Student: How can a binder grip a surface where exposed aromatic rings sit among acidic and polar groups? That is the problem at this site on an archaeal thioredoxin domain-containing protein, and the starting point is an 83-residue helical minibinder.

Target: MLQIGEAAPEFDTETYFPEKKEIKKIKLSDYRGKWVILTFYPGDFTFVCATDIEALMGSYDKFLKEGAQVFGISEDSVFSHKAWCDTSPRVSKSKIPLIDDYTKEIAKNYGFLDSKGYQAQRGLVIIDPEGKIQYEAMFNDGLGKDVRHIYGAFMGLKVLHDTPEGEGHMCAIPADWTPGESPLDINVVRDIGKL

Starting binder: HESRDLDEMIRRLFEEAERQRREILESGNPEEDEGDDSRRIERLFNLAAALEEMHKKGEDDEFIRRALEDFAERHGLREILRH

Folding the sequences together gives this model.
Amino acid sequence: MLQIGEAAPEFDTETYFPEKKEIKKIKLSDYRGKWVILTFYPGDFTFVCATDIEALMGSYDKFLKEGAQVFGISEDSVFSHKAWCDTSPRVSKSKIPLIDDYTKEIAKNYGFLDSKGYQAQRGLVIIDPEGKIQYEAMFNDGLGKDVRHIYGAFMGLKVLHDTPEGEGHMCAIPADWTPGESPLDINVVRDIGKL
Amino acid sequence: HESRDLDEMIRRLFEEAERQRREILESGNPEEDEGDDSRRIERLFNLAAALEEMHKKGEDDEFIRRALEDFAERHGLREILRH
């Protein structure tokens, strides 16, 4: 598992962009200044993976508006990705770009490659604008992602990132926080005994 | 005949998916797999169906070939590519 706050492993690979039906080579470092959310999935043409993409697509424009680019990643080639996007009822309207990890190096470097070395386990990584890992999770293969949780986690991390630390204050995101609510702004001297 | 070659490759993909399904049933212990075999077989059928649909529409034969080639290499199925 990767360490939170460490640099996310670099990659430079082909990606299928379904909105314009283009194949382009991208680097993670091209996205400095933006948040990056990587959603690892076991493979194209499976039911649970299609429901993840469909659910994420429903919030994709919200992520973009808030400065986050979302990518799906599997060990399938860009040609498989395009075929899936073109033919699957659940995936065909998605704008989410799909990264080609055919060499398996991304899944390996991020710690999501399965024990047989065949495919990515189901996972999620949130990378901040400086390229540092701020969130990672790995899921049972049959468990679809909760997009509401993912969006809430991203927005909370954005608040933490965008709020200056120091000057006697600590910013934190409390449990069950909903985007739009205030974070905790703790002044230890003022608030002692009130927490 | 490029179009006919693609039809045959797609047909072989369907046949391979059925062969793998039969092998799992005949092994007598489907419960011991991590579910990966079922997902792999589902993927084979769904990919074959998708490529067949695209080919039937007469679209993008070079793309269909590349998808078949990449899939076959990834899954050790080079026999479906034989002419």

Tutor: It has to cover the rings while leaving polar groups a partner or access to water. Its helices 2 and 3 face the site. All structures and outcomes here are computed, not measured.

Student: Call the best design so far the parent sequence. Consider the binder replacement R74L. Does it raise, lower, or preserve predicted binding?

Tutor: It is predicted to preserve it, so the parent sequence stays. In helix 3, R74 forms a salt bridge with target D76 and a hydrogen bond to the backbone of target Y118. Leucine loses both but still lies against target E75 and Y102. Binder R43 picks up D76, which may compensate.

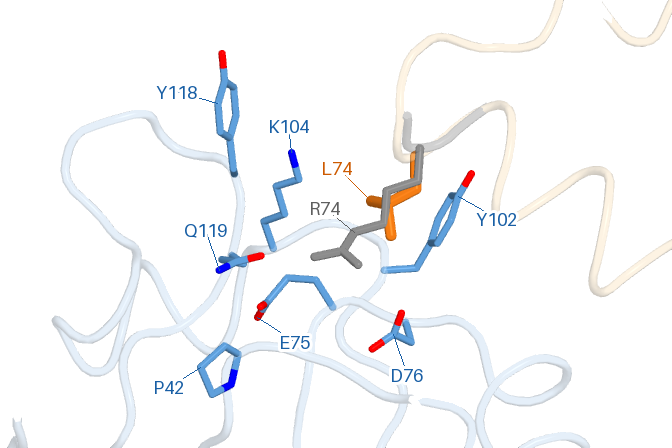
R74L near target E75, D76 and Y102, with the old side chain gray, the new one orange and target residues blue. Dashes in these pictures mark polar contacts in a single prediction; the description keeps to bonds found in a majority of the models.

Student: Is R39M expected to enhance or reduce affinity?

Tutor: It is expected to do neither, and is set aside. This helix 2 position trades a salt bridge with target D141 for methionine contacts with target P42 and T46, apparently an even exchange.

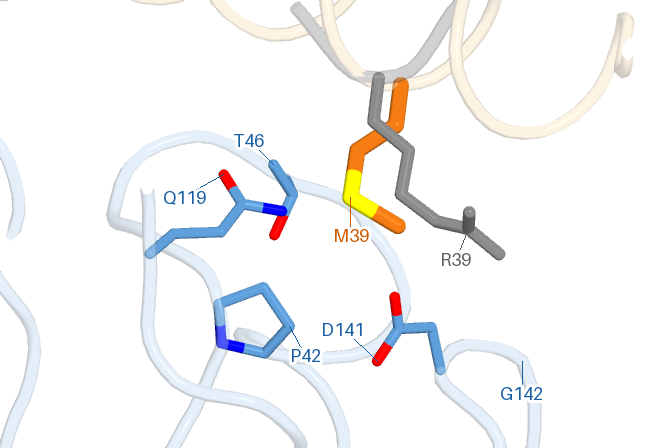
R39M near target P42, T46 and D141.

Student: Does the E42L/A67Y mutant weaken or strengthen the modelled association?

Tutor: It weakens it in the prediction. In the parent sequence, E42 in helix 2 hydrogen-bonds to the backbone of target F47, and A67 in helix 3 rests on target F79. Leucine cannot make that bond and tyrosine may be too bulky, but the mutant cannot be placed reliably, and neither replacement can be blamed alone.

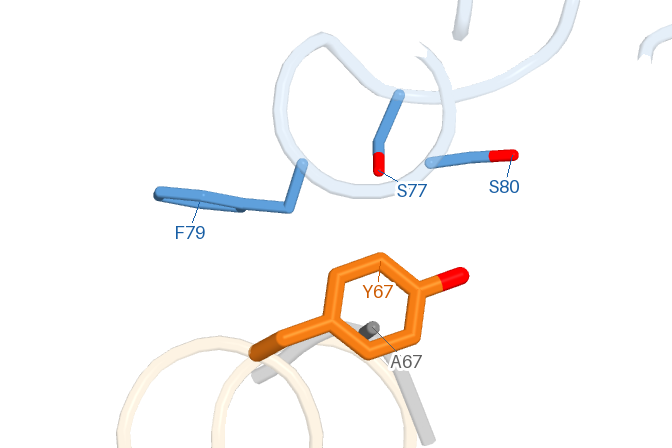
A67Y near target S77, F79 and S80.

Student: Would E8R be expected to bind less well than the parent sequence?

Tutor: No, comparable binding is predicted, and E8 stays. Neither side chain at this helix 1 position keeps contact with the target, which probably explains why reversing the charge matters little.

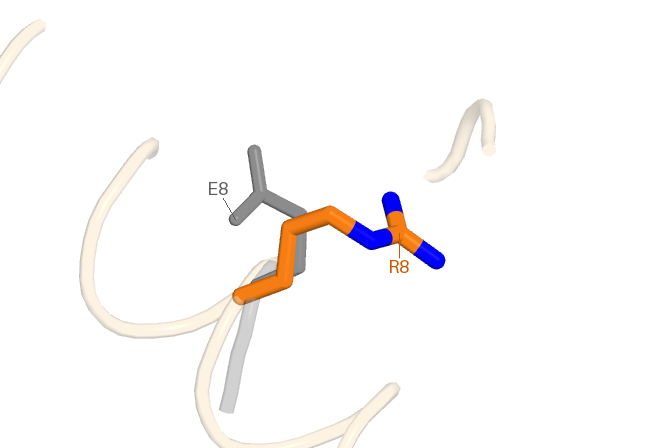
E8R, with no target residue near enough to draw.

Student: Choose one label for G35R: beneficial, detrimental, or neutral.

Tutor: Neutral, by prediction, so it is not kept. The glycine in helix 2 has no lasting target contact, and arginine only grazes target G142. The added length seems to find no useful partner.

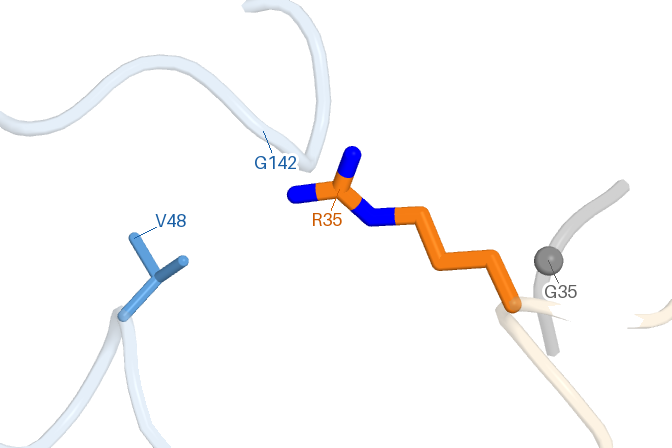
G35R near target V48 and G142.

Student: Tell me whether A50F/E53H leaves predicted binding better or worse.

Tutor: Worse, as modelled. In helix 2, A50 sits against target F45 and T87, while E53 just brushes T87. A phenyl ring might overcrowd the alanine's place, but with two replacements and no trustworthy arrangement of the complex, that remains a guess.

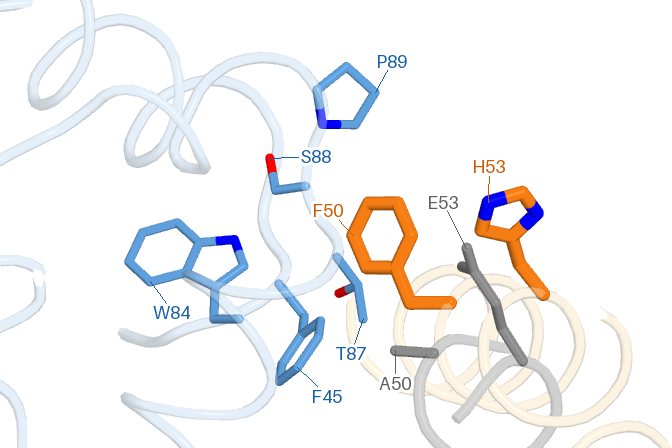
A50F/E53H near target F45, W84 and T87.

Student: Consider E53Q/R74L. Is it expected to raise, lower, or preserve binding?

Tutor: It preserves computed binding. The uncharged glutamine settles more fully against target T87, while leucine again gives up arginine's polar bonds and stays on target E75 and Y102. With no net gain, the starting binder remains the parent sequence.

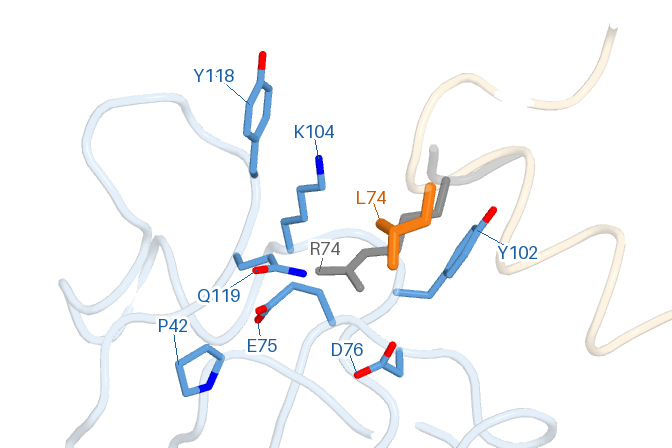
R74L near target E75, D76 and Y102.

Student: Is A67V expected to be affinity-enhancing or affinity-reducing?

Tutor: It is expected to be strongly enhancing, and this mutant becomes the parent sequence. Alanine reaches only target F79, whereas valine reaches both F79 and A83. Its two extra methyl groups plausibly fill a small gap against the target helix, shielding more nonpolar surface from water.

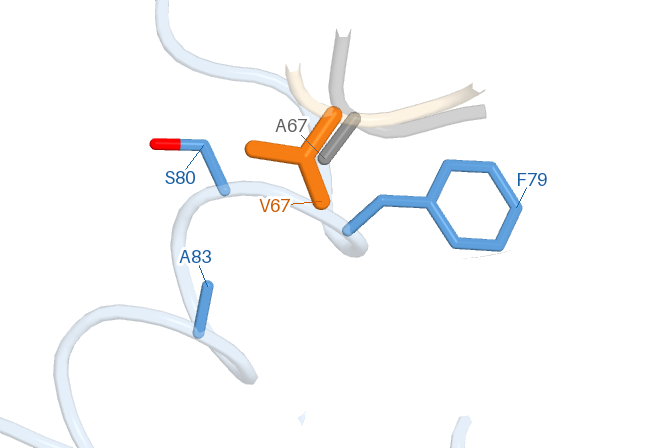
A67V near target F79, S80 and A83.

Student: Does E31D weaken or strengthen the computed association?

Tutor: It is predicted to do neither, and is not carried forward. This loop residue has no persistent target contact at either length. A salt bridge between binder D36 and target K116 disappears, at no evident cost.

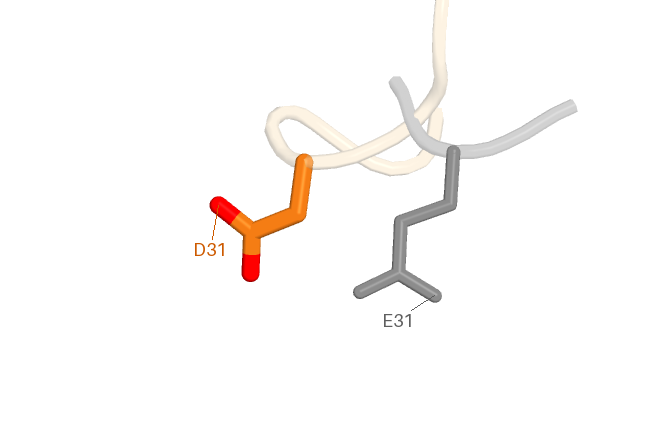
E31D, with the old binder laid onto the new pose and no target residue near enough to draw.

Student: With V67 in place, is the R39M mutant predicted to bind less well than the parent sequence?

Tutor: No, better binding is expected, and M39 joins the parent sequence. The salt bridge with target D141 goes again, but methionine now stays against D141 while also covering target P42 and T46. That fuller fit of a flexible, nonpolar chain may be why a previously neutral replacement helps. A result can depend on the rest of the binder.

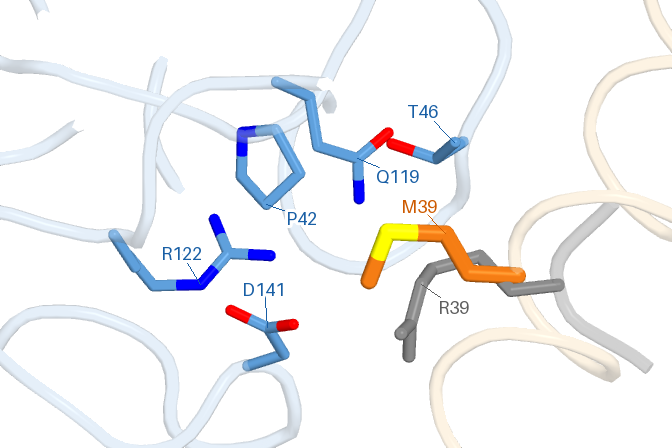
R39M near target P42, T46, R122 and D141.

Student: Which label suits V67Y: beneficial, detrimental, or neutral?

Tutor: Detrimental, by a large predicted margin, so valine stays. Its fit against target F79 and A83 gives way to a complex with no dependable pose. Comparing alanine, valine and tyrosine suggests room for a small branched group but not a large ring. Tyrosine could therefore explain the E42L/A67Y result too, though E42L is not cleared.

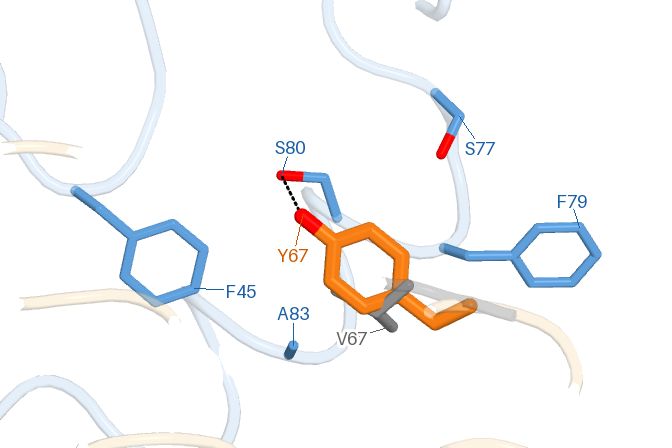
V67Y near target F45, F79 and A83.

Student: Tell me whether R74S is expected to bind better or worse than the parent sequence.

Tutor: Neither; predicted binding looks about equal, and the parent sequence stands. Serine gives up arginine's contacts with target E75 and D76 and only skims target Y102 and K104. Binder R43 again pairs with D76 and adds contacts with target G43 and D44, perhaps making up the loss.

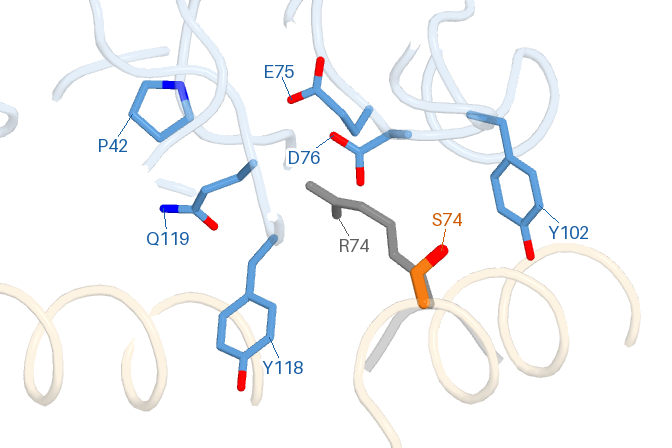
R74S near target E75, D76 and Y102.

Student: Consider E42S/E73R. Does it raise, lower, or preserve predicted binding?

Tutor: It lowers modelled binding. Binder E42 lies against target T46 and F47 and hydrogen-bonds to the F47 backbone, while the shorter serine scarcely reaches target F45 and F47. In helix 3, E73 hydrogen-bonds to target Y102, which arginine merely brushes. Either loss could be responsible.

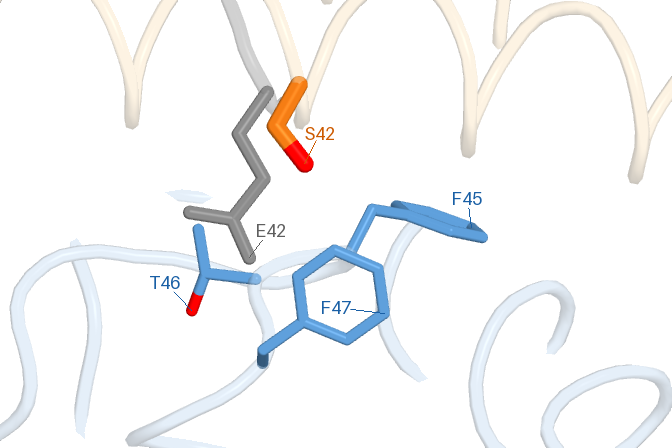
E42S near target F45, T46 and F47.

Student: Is R66K expected to enhance or reduce affinity?

Tutor: Neither is expected, so R66 stays. Both side chains lean from helix 3 onto target F79, suggesting that a long hydrocarbon stem serves with either charged tip.

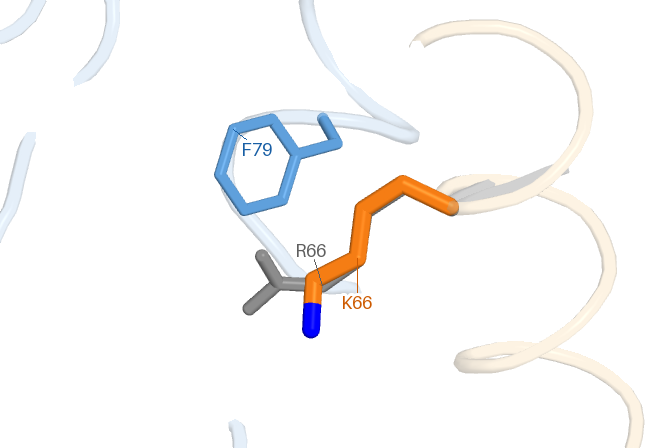
R66K near target F79.

Student: Does E73K/R74L weaken or strengthen the modelled association?

Tutor: It strengthens the predicted association, and both replacements are kept. Lysine loses the hydrogen bond to target Y102 and hardly touches it. Leucine loses the salt bridge with target D76 and a hydrogen bond to the backbone of target E75, but still rests on E75 and Y102. These contacts do not explain the gain. R74L alone is neutral in the starting binder, but neither replacement is isolated in this background, so the credit belongs to the pair.

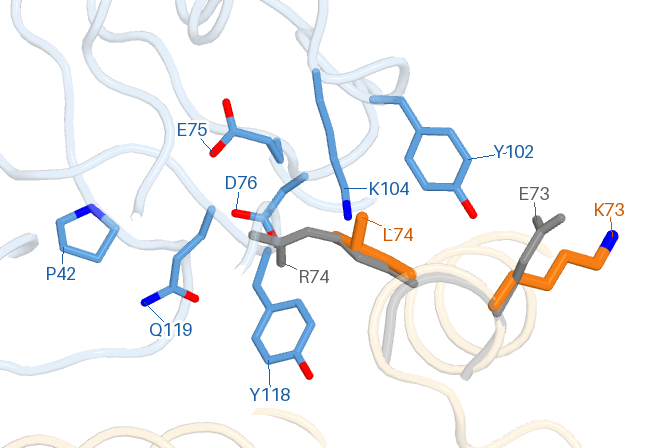
E73K/R74L near target E75, D76, Y102 and K104.

Student: Which design is best overall?

Tutor: The R39M/A67V/E73K/R74L mutant, which is predicted to bind far better than the start and has a confidently modelled interface.

Final binder: HESRDLDEMIRRLFEEAERQRREILESGNPEEDEGDDSMRIERLFNLAAALEEMHKKGEDDEFIRRVLEDFAKLHGLREILRH

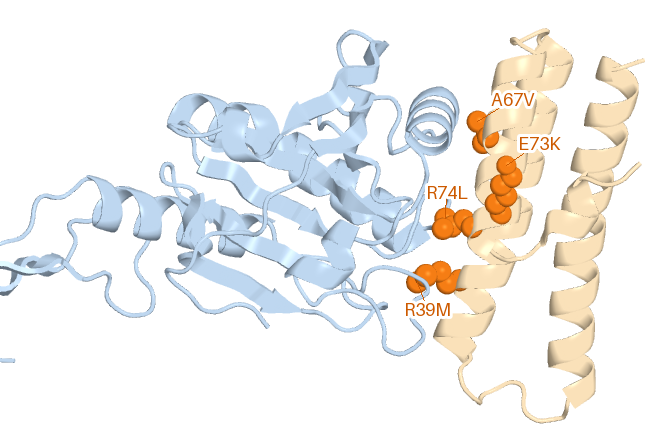
The final complex, with the target pale blue, the binder pale orange and the R39M/A67V/E73K/R74L side chains as orange spheres.

Student: So what does this target want from a binder?

Tutor: The predictions favor nonpolar side chains of well-matched size. The clearest case is valine at binder position 67, against target F79 and A83. With that in place, they favor methionine at 39, over target P42, T46 and D141. Lysine at 73 with leucine at 74 is favored beside target Y102, and the arginine salt bridges from 39 and 74 appear dispensable.

Around these, binder L47, A50, M54 and F63 cover target F45, F79, A83 and T87, and either arginine or lysine serves at 66. Binder E42 and N46 hydrogen-bond to the target backbone at F47 and F45, while binder R43 and D70 bond to target Q119 and S77. Most of these positions are never varied, so their roles are inferred from contacts alone.

The predictions argue most strongly against tyrosine at 67. More tentatively, since the evidence comes from paired replacements, they favor keeping position 50 small and keeping glutamate at 42. They show nothing gained from the replacements at 8 and 31, away from the interface.